Nanobody swaps against a DUF370 domain-containing protein

The target is a DUF370 domain-containing protein from Bacillaceae.

Target sequence: MYLHIGEDILVKTDEVIAILDKQILQSSFIMREFLDRKKEMTVNLAKGSIKSIVVTNKHIYYSPLASVTLKKRSQQKTILINGS

Starting nanobody, numbered sequentially along the chain: QVQLVESGGGSVQAGGSLRLSCAASGQTLSRYNVGWFRQAPGKEREGVAALEAQLDYTYYADSVKGRFTVSLDNAKNTVYLQMNSLKPEDTALYYCAATDRITFGLLRPSSYDYWGQGTQVTVSA

In silico complex, binder last:
């Protein structure tokens, strides 16, 4: 089961720990510090604006897709898998 | 590799304005974070203002909030620092710096990889 997160990158849905809005970087110093400590695991998929952060077991992705969009895609795949 | 060149420094009376420029070459700043720093004689280098291009966030030291504005002109690949209502304590050598990493502490010098040469700002009473 895969989720498309931008630039033709697919991630397994079971590997996704969190889908975060970029606003978390403005409102949470703890989250910003966590992401800075994990900078070696980061992959920037955005050619322009960053809109969301996708945290997985192996990588942290900066995505040009809105967090709402990614969450809806995950829900749609779940519905289809369950025999929608 | 990005190279940064500051300009626009000079002498001004208290209450005046200056606009500093940080022109970049080698890479476009649209995927960079850019910070402005200053260092007065006998003091440590301090962060003044920063801009995160891809996140569209700006940051200011408390001492300059409401007086200074940072902005990016993508077409000229240049970051500006508009300095209004200048005070004698704003006298310093001003530097721009850049990084392509998302980092904690955008006003900390250690967060930046590339540095300009600096431009002098002198504010007389």
């Amino acid at each position: 089961m895969y989720l498309h997160i931008g630039e033709d990158i697919l991630v397994k849905t079971d590997e996704v720990i969190a889908i975060l809005d970029k606003q978390i970087l403005q409102s949470s110093f703890i989250m910003r510090e966590f992401l800075d400590r994990k900078k070696e695991m980061t992959v920037n998929l955005a050619k322009g604006s960053i809109k969301s952060i996708v945290v997985t077991n192996k990588h942290i992705y900066y995505s040009p897709l809105a967090s709402v969009t990614l969450k809806k895609r995950s829900q749609q795949k779940t519905i289809l898998i369950n025999g929608s | 590799q990005v190279q940064l060149v500051e300009s626009g420094g000079g002498s001004v009376q208290a209450g005046g304005s200056l606009r500093l420029s940080c022109a970049a070459s080698g890479q476009t700043l649209s995927r960079y974070n850019v910070g402005w720093f200053r260092q007065a004689p006998g003091k440590e280098r301090e962060g003044v203002a920063a801009l995160e291009a891809q996140l569209d966030y700006t940051y200011y030291a408390d001492s300059v909030k409401g007086r200074f504005t940072v902005s990016l002109d993508n077409a000229k690949n240049t970051v500006y620092l508009q300095m209004n209502s200048l005070k004698p304590e704003d006298t310093a050598l001003y530097y721009c710096a850049a990084t392509d990493r998302i980092t904690f502490g955008l006003l900390r010098p250690s967060s930046y990889d590339y540095w300009g040469q600096g431009t002098q700002v002198t504010v007389s009473a």

All structures and effects on binding described here come from prediction, not from laboratory measurement.

1. What does Thr103Ile do in the nanobody's CDR3? The mutant ranks about level with the starting design, which remains the baseline. Isoleucine keeps the backbone hydrogen bond to target Arg32 but lacks the hydroxyl that bonds to target Asp36. Binder Leu55, Tyr57 and Tyr59 also lose hydrogen bonds, while binder Ile102 gains packing on target Leu25, which may compensate.

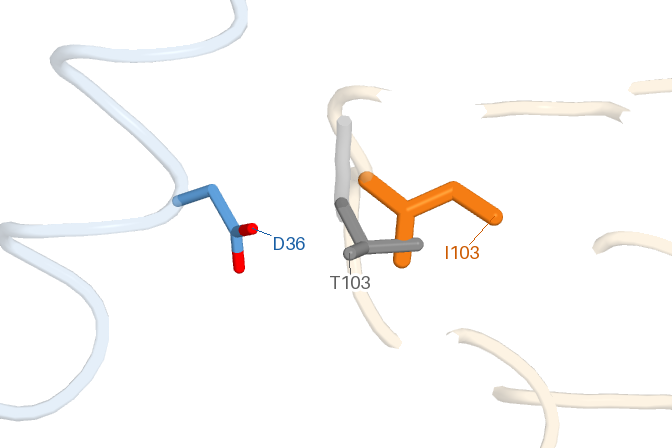
Thr103Ile beside target Asp36, with the old side chain gray, the new one orange and target residues blue. The close-ups each come from a single predicted structure, whose polar contacts are dashed; the description keeps to bonds found in a majority of the models.

2. How does Leu55His fare in CDR2? Predicted affinity decreases sharply, and the swap is dropped. Leucine packs against target Lys22, Leu25 and Ile50, and its backbone hydrogen-bonds to Lys22. The mutant has no reliable placement, suggesting that a polar ring suits this largely hydrophobic patch poorly.

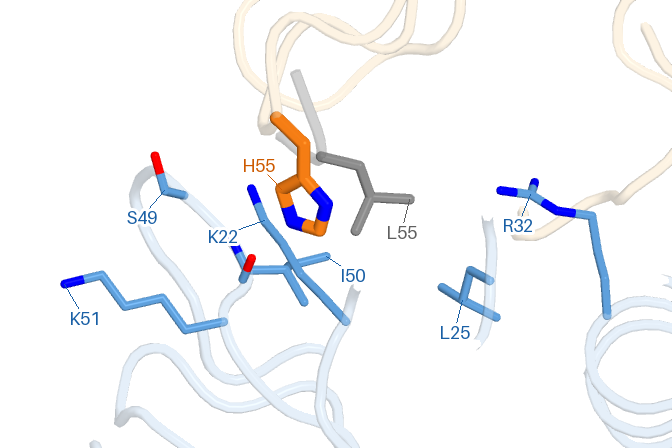
Leu55His overlaid on the baseline pose, near target Lys22, Leu25 and Ile50.

3. What follows from Gln54Tyr, also in CDR2? The modelled interface deteriorates severely, so glutamine stays. It hydrogen-bonds to target Asn44 and the backbone of target loop residues Ala46 and Gly48, and it both packs on target Ile50 and pairs with its backbone. Tyrosine yields no dependable binding geometry, probably because its ring cannot reproduce the amide's bonds.

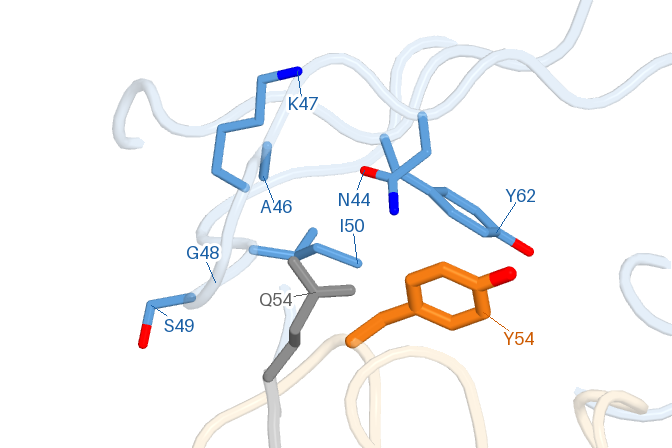
Gln54Tyr with target Asn44, the Ala46 to Ile50 loop and Tyr62.

4. What is the effect of Arg101Ser in CDR3? Predicted affinity is essentially unchanged, as is the baseline. Arginine sits near another positive charge, target Lys39, whereas serine makes no lasting contact. Binder Gln54 and Ile102 add packing on target Gly48 and Ile50, respectively. Any repulsion from Lys39 appears to cost little.

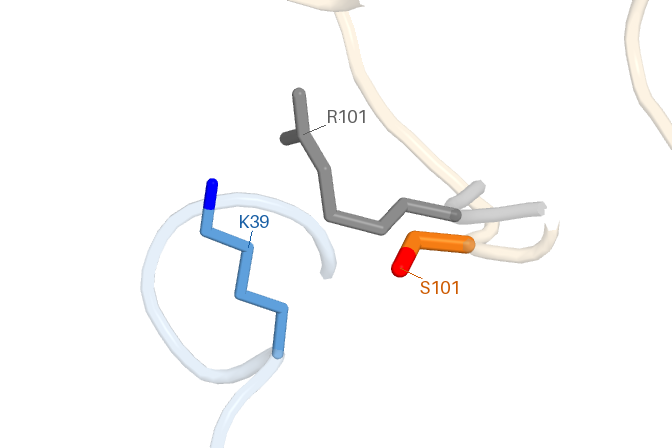
Arg101Ser beside target Lys39.

5. Where does Gln54Thr rank? It ranks far worse and is discarded, with no convincing arrangement on the target. Threonine is polar, but probably too short to span target Asn44, Ala46 and Gly48 as glutamine does.

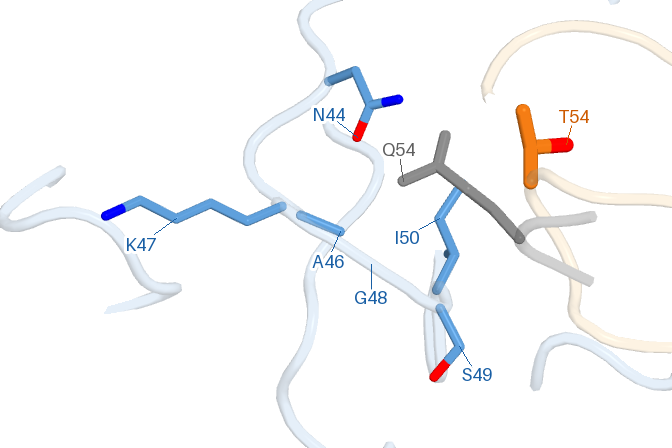
Gln54Thr with target Asn44 and the Ala46 to Ile50 loop.

6. What does Tyr59Phe change in CDR2? The mutant performs much like the baseline in silico and is not adopted. Without the hydroxyl, the hydrogen bond to target Arg32 gives way to a glancing contact. Binder Thr103 also loses its backbone bond to Arg32, while binder Tyr57 gains packing on target Leu25. The hydroxyl seems dispensable.

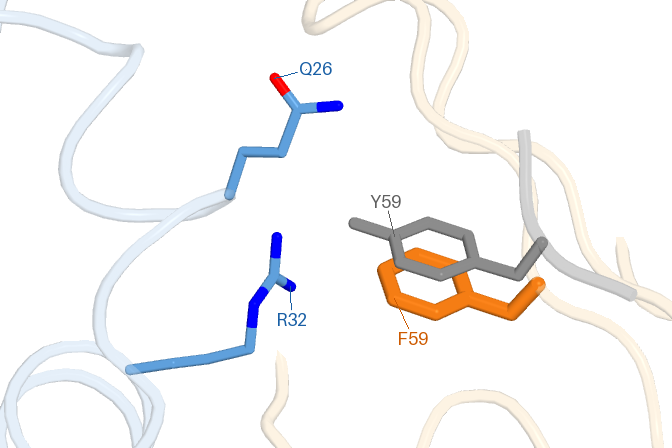
Tyr59Phe near target Gln26 and Arg32.

7. How does Arg31Leu perform in CDR1? The modelled interaction holds roughly steady, and arginine stays. A hydrogen bond to the backbone of target Ala46 is traded for packing on target Lys47, and binder Phe104 stops packing on target Asp36. This loop apparently accepts either a polar or a nonpolar partner here.

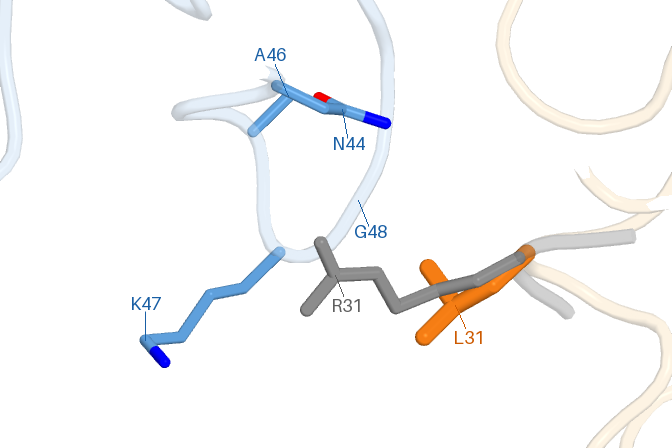
Arg31Leu near target Asn44, Ala46, Lys47 and Gly48.

8. What comes of Tyr57Ile in CDR2? The modelled interaction gets weaker, so tyrosine is retained. Isoleucine still packs on Gln26 in a target helix but loses the hydrogen bond to the backbone of target Lys22. That bond also disappears in the Thr103Ile mutant with no net penalty, so the loss of the broad ring may matter too.

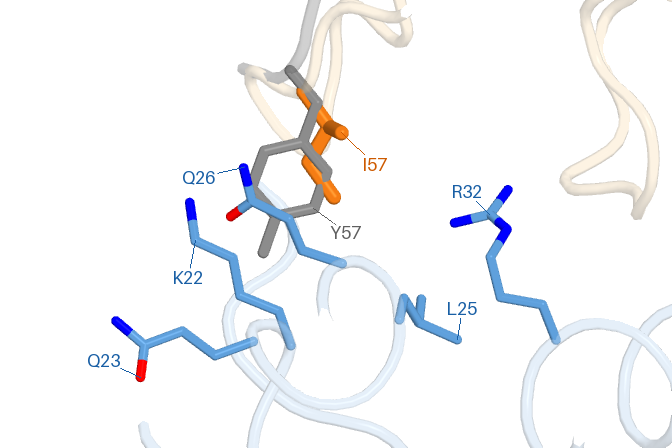
Tyr57Ile near target Lys22, Leu25 and Gln26.

9. What happens with Gly105Asp in CDR3? This mutant outperforms the starting design in silico and becomes the baseline. Neither glycine nor aspartate touches the target consistently, so contacts do not explain the gain. Replacing a flexible glycine might help set the loop's shape.

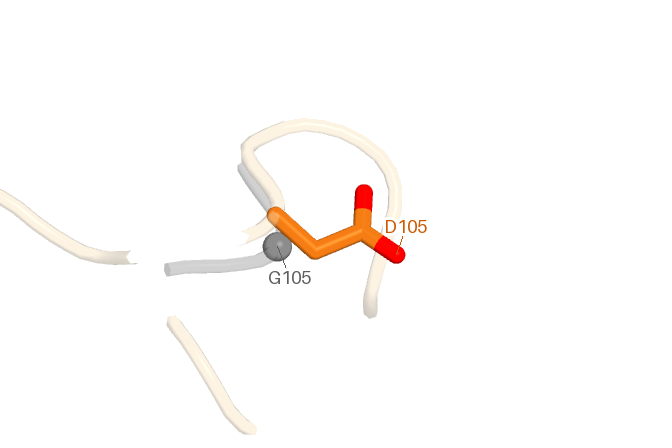
Gly105Asp, with no target residue close enough to be drawn.

10. How does Leu106Pro compare with the Asp105 baseline? It ranks much worse and is set aside. Leucine only grazes target Arg32, yet the mutant cannot be placed with confidence. So slight a contact hardly explains this; proline may force an unsuitable bend into CDR3.

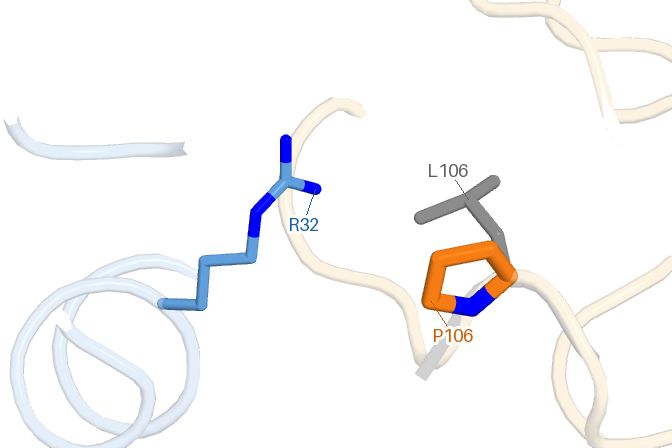
Leu106Pro overlaid on the baseline pose, beside target Arg32.

11. What does Tyr59Met do? Predicted affinity decreases, and the baseline stands. Methionine loses the bond to target Arg32 and finds no stable partner. Binder Leu55 shifts its backbone bond from target Lys22 to Gln26, and binder Tyr57 loses its bond to Lys22, although binder Arg31 and Gln54 gain packing. Since phenylalanine is tolerated at position 59, the aromatic ring likely matters more than the hydroxyl.

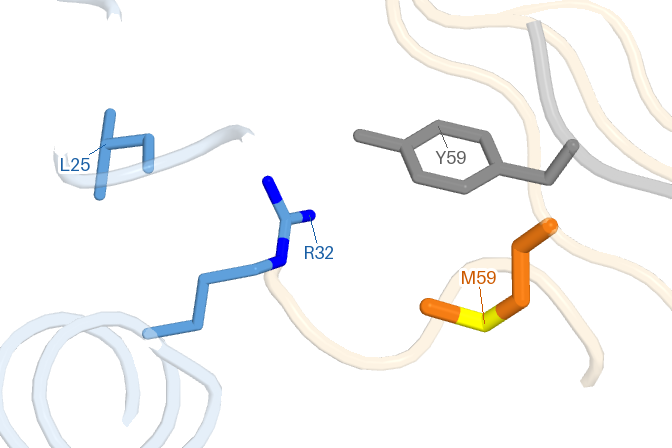
Tyr59Met near target Leu25 and Arg32.

12. How does Thr103Trp turn out? It underperforms in silico and is not kept. Tryptophan packs on target Asp36, but the backbone hydrogen bond to target Arg32 is gone. Isoleucine, branched like threonine, preserves that bond, so the large ring plausibly pushes the loop off its position against the helix.

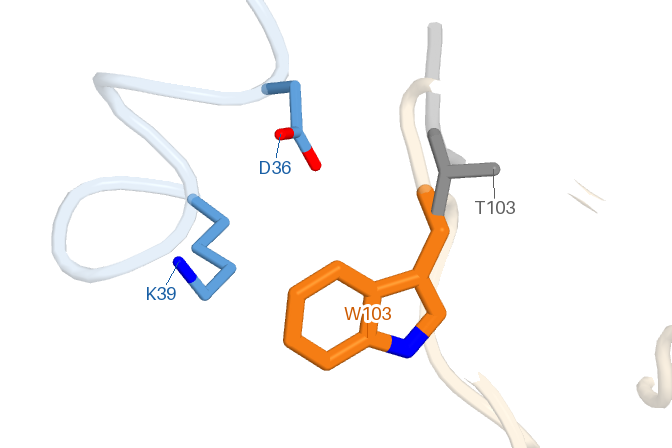
Thr103Trp near target Asp36 and Lys39.

13. What results from Phe104Asp in CDR3? The modelled interaction gets much weaker, and the swap is dropped. Phenylalanine lies against target Phe29, Glu33 and Asp36, while the mutant has no trustworthy docked structure. A negative charge beside two acidic target residues is a likely cause.

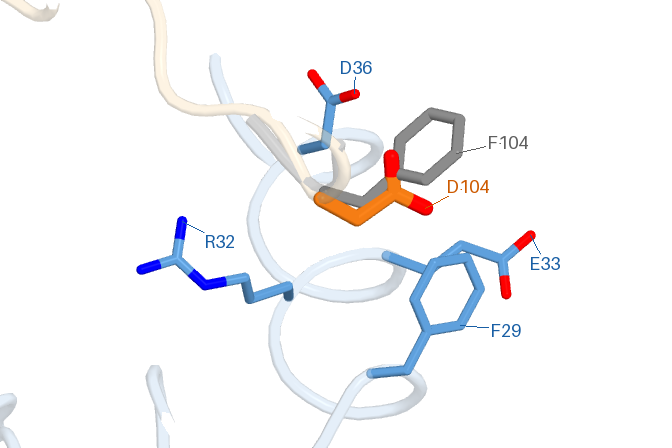
Phe104Asp overlaid on the baseline pose, with target Phe29, Arg32, Glu33 and Asp36.

14. How does Gln54Thr behave with Asp105 present? It again ranks far worse, leaving the baseline intact. No credible binding mode emerges, so the CDR3 swap apparently cannot offset the loss of glutamine's bonds to target Asn44 and the adjoining loop.

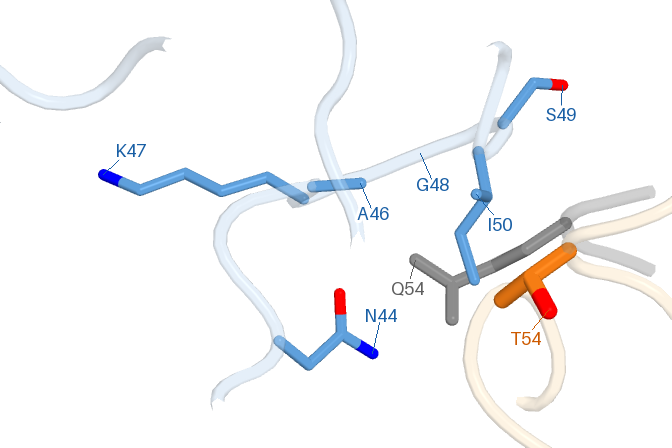
Gln54Thr with target Asn44 and residues Ala46 through Ile50.

15. What is the effect of Phe104Pro? The modelled interface improves greatly, and this mutant becomes the baseline, carrying Asp105 with it. The ring's packing on target Phe29, Glu33 and Asp36 is lost, and the backbone hydrogen bond to target Arg32 passes from binder Thr103 to Pro104. Binder Arg31, Ile102 and Thr103 gain packing on target Lys47, Ile50 and Leu25, respectively. Proline may hold CDR3 in a better-fitting shape without adding aspartate's charge.

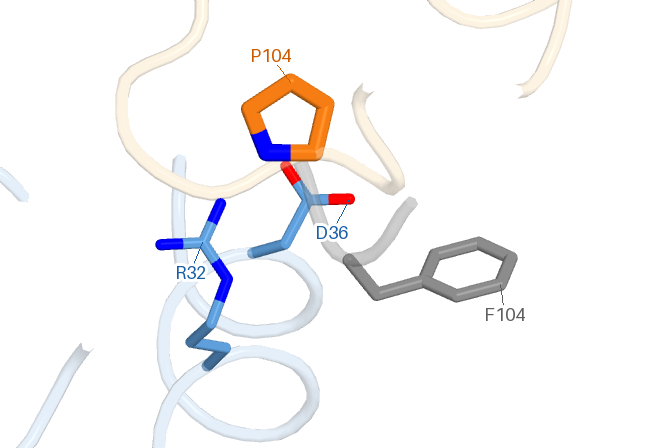
Phe104Pro near target Arg32 and Asp36, with the previous binder overlaid on the new pose.

16. How does Arg101Ile fare alongside Pro104 and Asp105? Predicted affinity decreases, so arginine stays. In this baseline it forms a salt bridge with target Asp36, whereas isoleucine only packs on target Lys39. Binder Ile102 and Thr103 lose their packing on target Ile50 and Leu25, though Pro104 gains some on target Glu33 and Asp36. The salt bridge is absent from the starting design, which may be why serine is tolerated there.

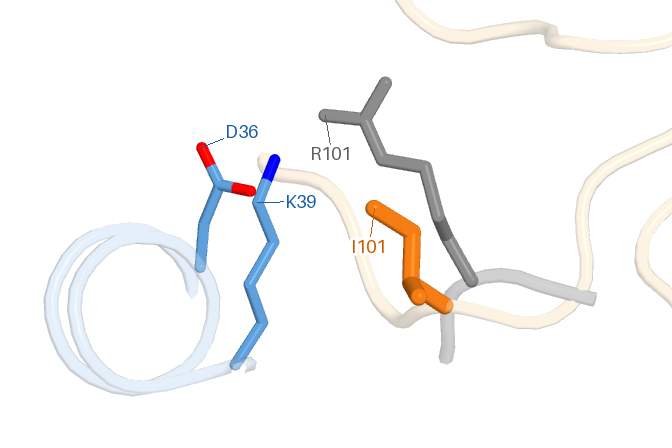
Arg101Ile near target Asp36 and Lys39.

17. What does Gln54Asp do? The modelled interface deteriorates drastically, and glutamine is retained. The mutant's position on the target is left unresolved. Aspartate is shorter and cannot donate side-chain hydrogen bonds, so, like tyrosine and threonine, it probably fails to match the partners offered by target Asn44 and the loop backbone.

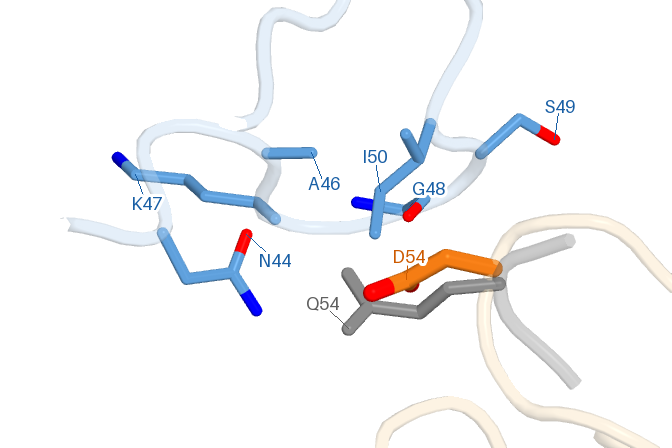
Gln54Asp overlaid on the baseline pose, with target Asn44 and the Ala46 to Ile50 loop.

The best design overall is Phe104Pro + Gly105Asp. It ranks far better than the starting nanobody, although its predicted interface is only moderately confident.

Final sequence: QVQLVESGGGSVQAGGSLRLSCAASGQTLSRYNVGWFRQAPGKEREGVAALEAQLDYTYYADSVKGRFTVSLDNAKNTVYLQMNSLKPEDTALYYCAATDRITPDLLRPSSYDYWGQGTQVTVSA

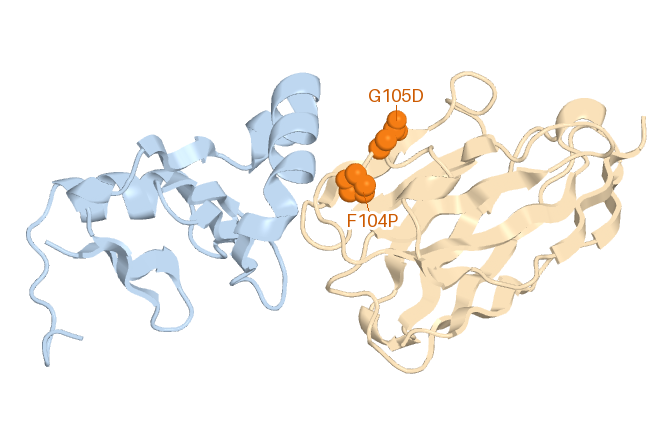
The final complex, with the target pale blue, the binder pale orange and side chains that differ from the start as orange spheres.

For this target, the predictions favor a CDR2 anchored by Gln54, whose long, neutral amide reaches target Asn44 and the neighboring loop, and by Leu55, which covers target Lys22, Leu25 and Ile50. They favor aromatic rings at binder positions 57 and 59, facing target Gln26 and Arg32. Binder Glu52 forms a salt bridge with Arg32 and binder Ile102 packs on target Ile50 and Tyr62, though neither is varied here. Binder position 31 accepts arginine or leucine.

In CDR3, the predictions favor Pro104, bonded through its backbone to target Arg32, together with Asp105, a compact residue at 103 and, in that setting, Arg101 paired with target Asp36. They argue against tyrosine, threonine or aspartate at binder position 54, histidine at 55, isoleucine at 57 or 101, methionine at 59, tryptophan at 103, aspartate at 104 and proline at 106.